# Minibinder variants against an Acinetobacter Lrp/AsnC protein

The target is an Lrp/AsnC ligand binding domain-containing protein from Acinetobacter.

Target sequence: MTIGLSCHSKESLSQFEDVITATDEVTECHTITGSVEYLLRVEVADIKSYKKFHTDVLGTIPSISSITSFLVMDTTKNRYTNL

Starting binder sequence: SPWEGVEMPRDENGNPVMMRTRFTQNIAESELDDIMAYHDHYVAVDKNGNPRRVSRAEARRILAAKLAAERAQ

All structures here are models, and every effect on binding is a prediction rather than a measurement.

## Q25V

Relative to the starting sequence, Q25V is predicted to weaken the interaction. Binder Gln25 lies in a loop, resting against target Ala45 and sharing a backbone hydrogen bond with it. The variant cannot be placed reliably, possibly because valine, which branches close to the backbone, suits this loop poorly.

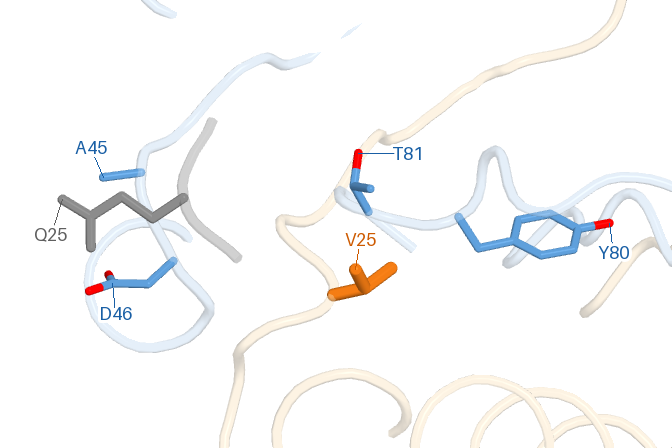
Q25V overlaid on the earlier pose near target Ala45 and Asp46, with the old side chain gray, the new one orange and target residues blue. Only one of the repeated predictions is pictured each time, with dashes for its possible hydrogen bonds; only those that persist from model to model count as bonds in the text.

## Q73F

In the model, Q73F seems to leave complex formation unaffected. The binder's terminal Gln73 only grazes target Asn78, and phenylalanine finds no lasting partner, so its ring probably has little to contribute. Binder Pro9 also loses contact with target Leu39.

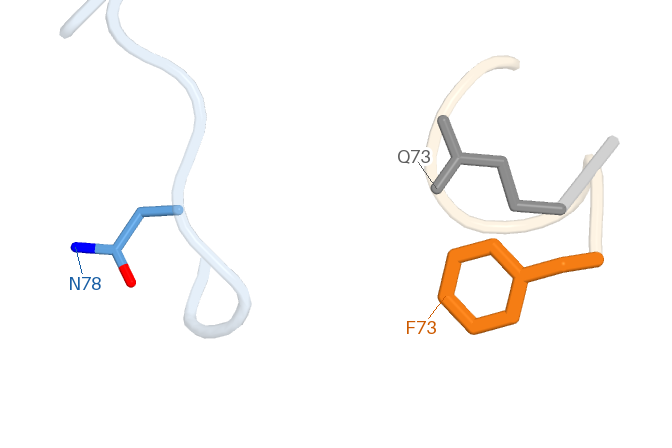
Q73F beside target Asn78.

## M19I

For M19I, the predicted binding verdict is neutral. Methionine and isoleucine both reach target Leu39 from this binder loop, suggesting that either hydrophobic side chain serves. A hydrogen bond from binder Thr21 to target Tyr50 disappears without evident cost.

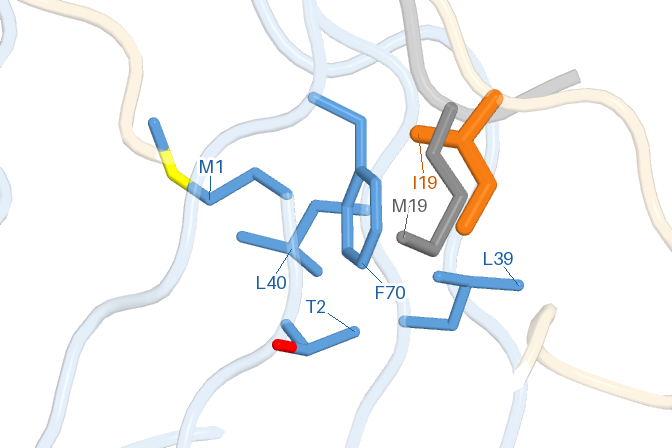
M19I with target Leu39, Leu40 and Phe70.

## H41Y

The H41Y variant shows essentially unchanged computed binding. In the binder's second strand, both residues lie against target Phe70 and form backbone hydrogen bonds with target Ser69 and Leu71. Tyrosine also reaches target Thr68, but the preserved strand pairing probably matters more.

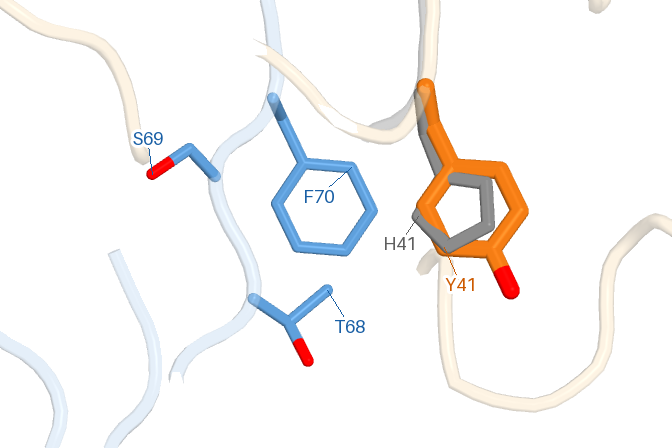
H41Y with target Thr68, Ser69 and Phe70.

## Q25R

Variant Q25R has a predicted affinity similar to that of the parent sequence. Arginine keeps the packing and backbone hydrogen bond with target Ala45 and adds a salt bridge to target Asp46. Exposed ion pairs often gain little because water competes for both charges, which may apply here.

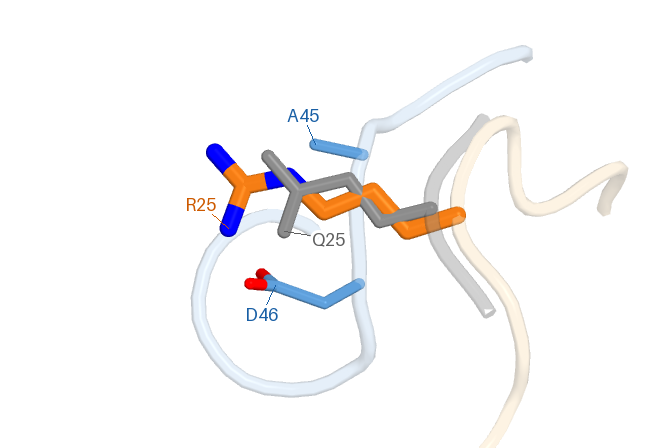
Q25R with target Ala45 and Asp46.

## R22K

R22K is expected to be neutral for binding. In the binder's first strand, Arg22 forms a salt bridge with target Glu43 but sits near the positive target Arg41. Lysine drops both charge interactions, which may cancel, while still touching target Glu43 and pairing through its backbone with target Val42 and Val44.

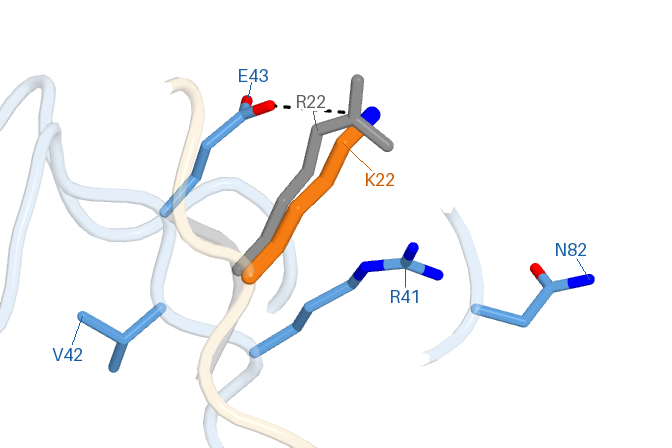
R22K with target Arg41, Val42 and Glu43.

## F23Y and D34L

Together, F23Y and D34L make the modeled interaction neither stronger nor weaker. Binder Tyr23 keeps phenylalanine's contacts with target Val44, Asp46, Ile47 and Leu83, though not Ala45. In the binder's first helix, Leu34 still meets target Ile47 but gives up aspartate's salt bridge to target Lys51. New hydrogen bonds elsewhere, including binder His39 to target Ser69, may offset the losses.

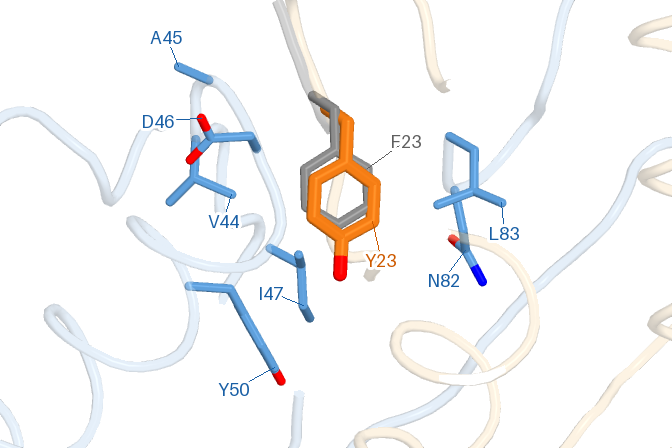
F23Y among target Val44, Asp46, Ile47 and Leu83.

## E31N and H39L

Combining E31N with H39L is predicted to disfavor complex formation. In the parent sequence, binder Glu31 touches target Ile47, and binder His39 lies against target Ser69, Phe70 and Leu71. The variant has no dependable bound structure, and neither replacement can be singled out.

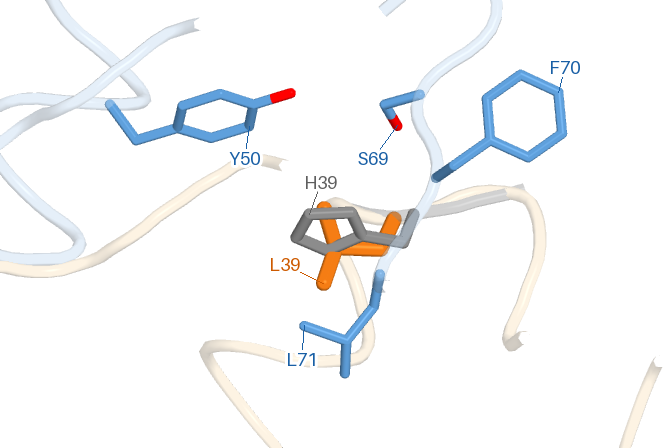
H39L with target Tyr50, Ser69, Phe70 and Leu71.

## E31R

The computed binding verdict on E31R is unfavorable. Binder Glu31, in the first helix, sits close to the negative target Asp46, so a positive side chain might look complementary. Yet the model settles on no clear placement, and local charge does not explain the result.

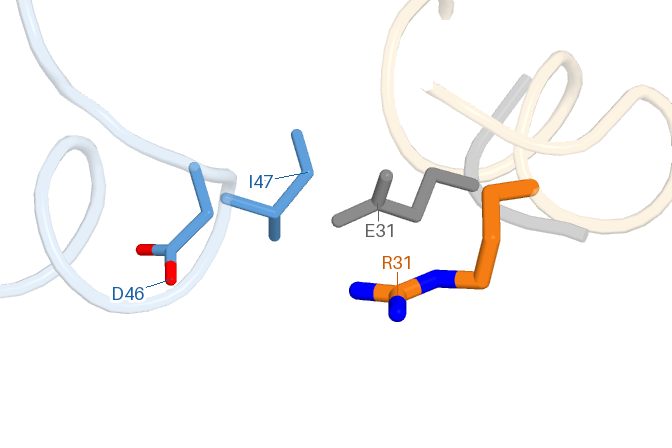
E31R near target Asp46 and Ile47.

## M36W and E70S

The variant carrying M36W and E70S shows far poorer predicted binding. Binder Met36 in the first helix contacts target Leu71, while binder Glu70 in the second contacts target Asn78. Tryptophan may be too bulky beside the target strand, but the variant's placement is uncertain and the two effects cannot be separated.

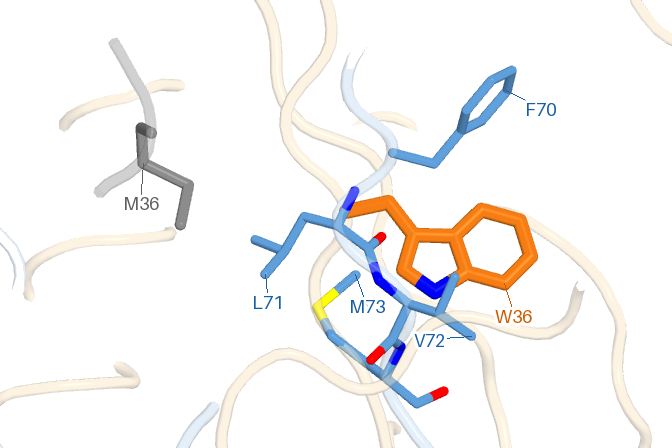
M36W overlaid on the earlier pose, with target Leu71, Val72 and Met73.

## W3F and M18G

With W3F and M18G, predicted affinity is far higher, and this variant becomes the parent sequence. Binder Trp3 only brushes target Phe70, whereas Phe3 settles against target Glu17 and Cys29. Binder Gly18 gives up methionine's contact with target Val72 and just skims target Leu39 and Phe70.

Binder Glu4 and Val6 also gain backbone hydrogen bonds with target Thr31, and Val6 meets target His30. The smaller side chains may let the binder's N-terminal loop lie along this target strand, though the credit belongs to the pair.

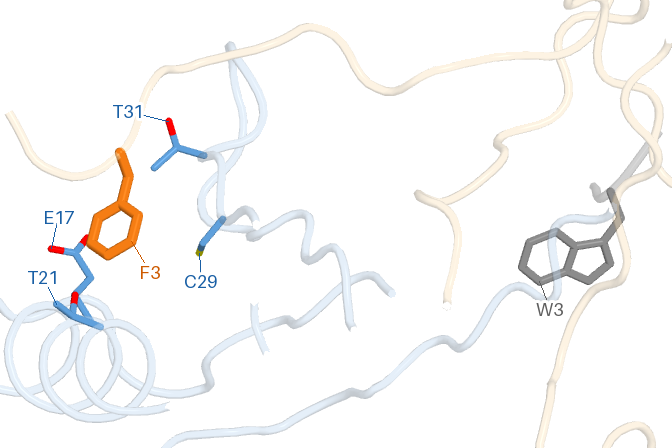
W3F with the old binder overlaid on the new pose, near target Glu17, Cys29 and Thr31.

## A44L and L63S

A44L with L63S is expected to be highly detrimental to binding. Binder Ala44, in the second strand, has only glancing contact with target Met73 and Thr75, while binder Leu63, in the second helix, sits against target Met73 and Leu83. No reliable complex emerges. Crowding by the new leucine and loss of hydrophobic packing with serine are both plausible causes.

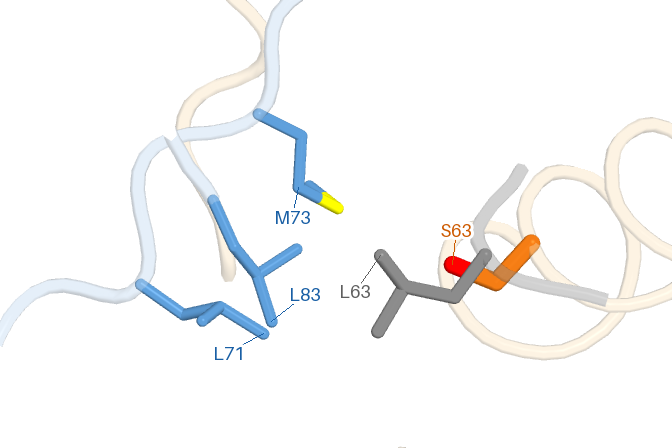
L63S overlaid on the earlier pose, with target Leu71, Met73 and Leu83.

## G18P and T21V

Relative to the parent sequence, G18P and T21V make the predicted interaction much weaker. Binder Pro18 engages target Phe70 more fully than glycine does, and binder Val21 adds target Val42 to threonine's contact with target Tyr50. However, binder Met8 leaves target Thr2, and binder Phe23 leaves target Ile47. Proline may restrict the loop, although neither replacement is tested alone.

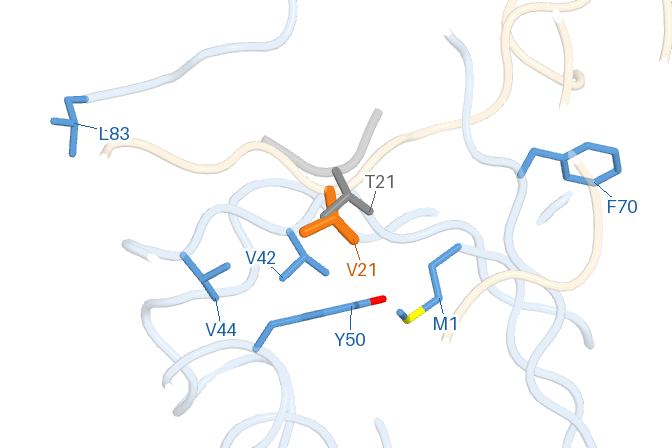
T21V with target Val42, Val44 and Tyr50.

## A59V

In the model, A59V seems to disfavor complex formation strongly. Binder Ala59, in the second helix, fits against target Met73, whereas valine contacts target Leu71 instead. Binder Glu4 loses its backbone bond to target Thr31, and binder Met8 loses target Thr2 and Ile32. The added bulk may disturb the fit well beyond its own site.

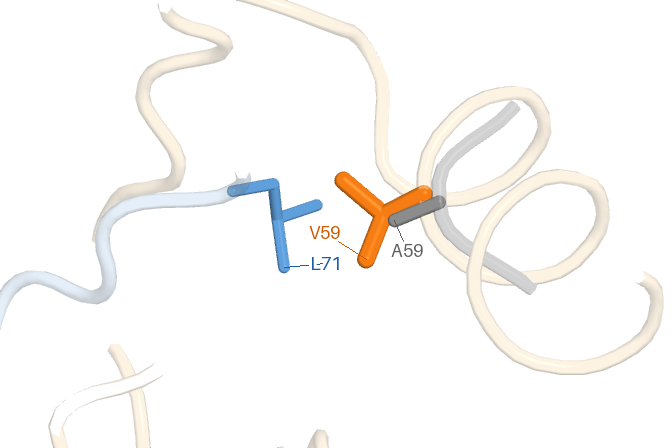
A59V with the old binder overlaid on the new pose, beside target Leu71.

## R20M

For R20M, the predicted binding verdict is strongly unfavorable. Binder Arg20 reaches from a loop to target Val72 and Asn82. Methionine keeps the former contact and gains backbone hydrogen bonds with target Leu40 and Val42. Losses elsewhere may outweigh these gains: binder Glu4, Met8 and Met36 lose interactions with target Thr31, Thr2 and Leu71, respectively.

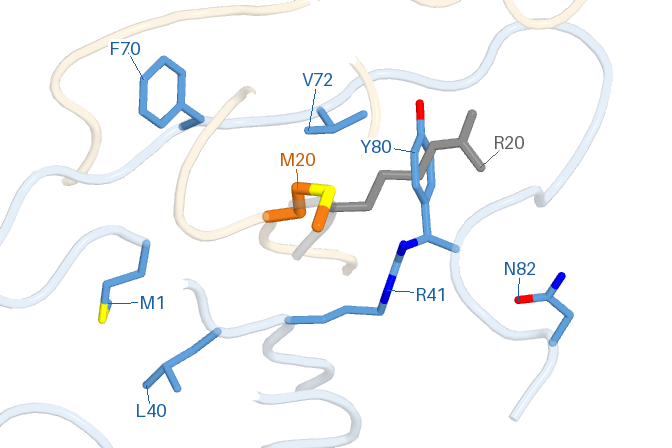
R20M with target Leu40, Val72 and Asn82.

## E31M

The E31M variant shows poorer computed binding. Methionine removes the negative charge near target Asp46 but fails to hold glutamate's contact with target Ile47, and binder Met36 slips from target Leu71. Taken with the arginine and asparagine variants, this suggests that glutamate helps position the binder's first helix.

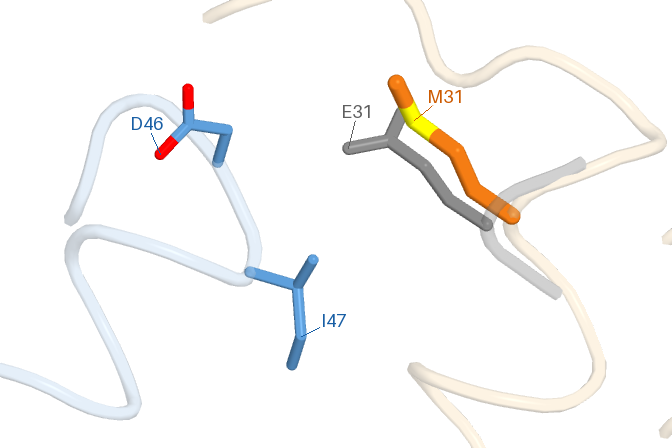
E31M near target Asp46 and Ile47.

## N26P

Variant N26P has higher predicted affinity and is carried forward as the parent sequence. Binder Asn26 has no stable target partner, and proline only grazes target Asn82, so direct contact explains little. Proline may stiffen the loop in a useful shape. Elsewhere, binder Phe3 gains target His30 and Tyr38, and binder Pro16 gains target Phe70, while binder Met19 loses target His30.

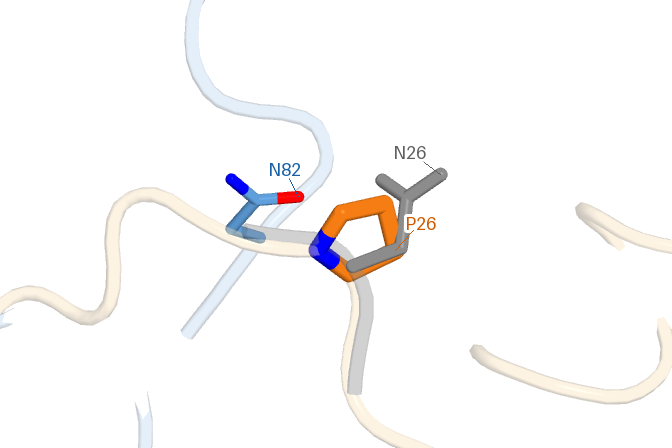
N26P beside target Asn82.

## P16V

P16V is expected to be detrimental to binding. Proline and valine both contact target Phe70 from this binder loop. However, binder Thr24 loses a hydrogen bond with target Asn82, and binder Ile35 separates from target Leu83. Proline's rigidity may therefore matter more than hydrophobic contact alone.

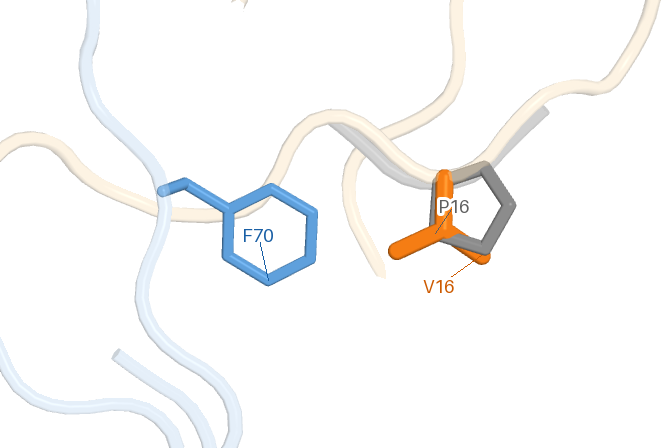
P16V beside target Phe70.

## R53V and K66L

Together, R53V and K66L make the modeled interaction much weaker. Binder Arg53, in the third strand, brushes target Phe70, while valine holds no contact. Binder Lys66, in the second helix, skims target Asp74, Thr76 and Tyr80, while leucine skims target Thr75. The binder shifts, and its Phe3 loses target Glu17, Cys29 and His30. The faint contacts at the replaced positions do not explain so large an effect.

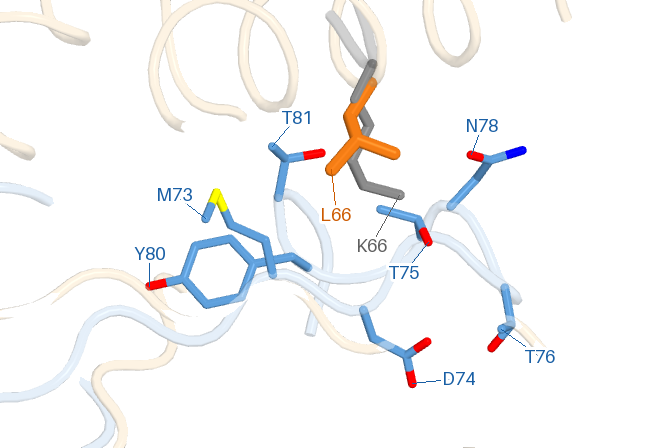
K66L with target Asp74, Thr75, Thr76 and Tyr80.

## The top-ranked design: W3F, M18G and N26P

The best design carries W3F, M18G and N26P and ranks far above the starting sequence in predicted binding, with a confidently modeled interface.

Final sequence: SPFEGVEMPRDENGNPVGMRTRFTQPIAESELDDIMAYHDHYVAVDKNGNPRRVSRAEARRILAAKLAAERAQ

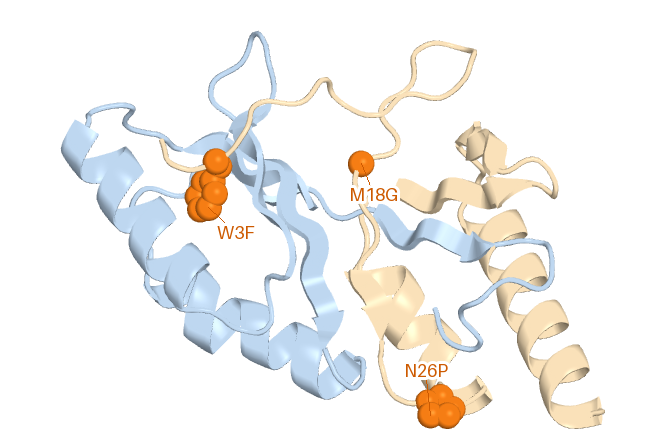
The whole final complex, with the target pale blue, the binder pale orange and side chains that differ from the start as orange spheres.

## What this target wants from a binder

The predictions favor a binder that pairs its backbone with the target's strands. Binder Glu4 and Val6 bond to target Thr31, binder Arg22 and Thr24 to the target's Val42–Val44 stretch, and binder Asp40, His41, Val43 and Val45 to its Ser69–Thr75 stretch.

Hydrophobic side chains surround these pairings in the models. Binder Phe23, Ile35 and Tyr38 gather around target Ile47, binder Met36 meets target Leu71, and binder Ala59, Ile62 and Leu63 cover target Met73. The favored binder loops combine phenylalanine at 3 with glycine at 18 and have prolines at 16 and 26. The predictions tolerate methionine or isoleucine at binder position 19, arginine or lysine at 22, glutamine or arginine at 25, and histidine or tyrosine at 41.

They disfavor valine at binder positions 16, 25 and 59, methionine in place of Arg20, and replacing Glu31, despite its negatively charged target neighbor. The pairs E31N/H39L, M36W/E70S, A44L/L63S, G18P/T21V and R53V/K66L also rank poorly, although the share of each replacement is unknown. Overall, the predictions favor keeping the whole interface seated, including the binder's N-terminal loop, over adding a local contact.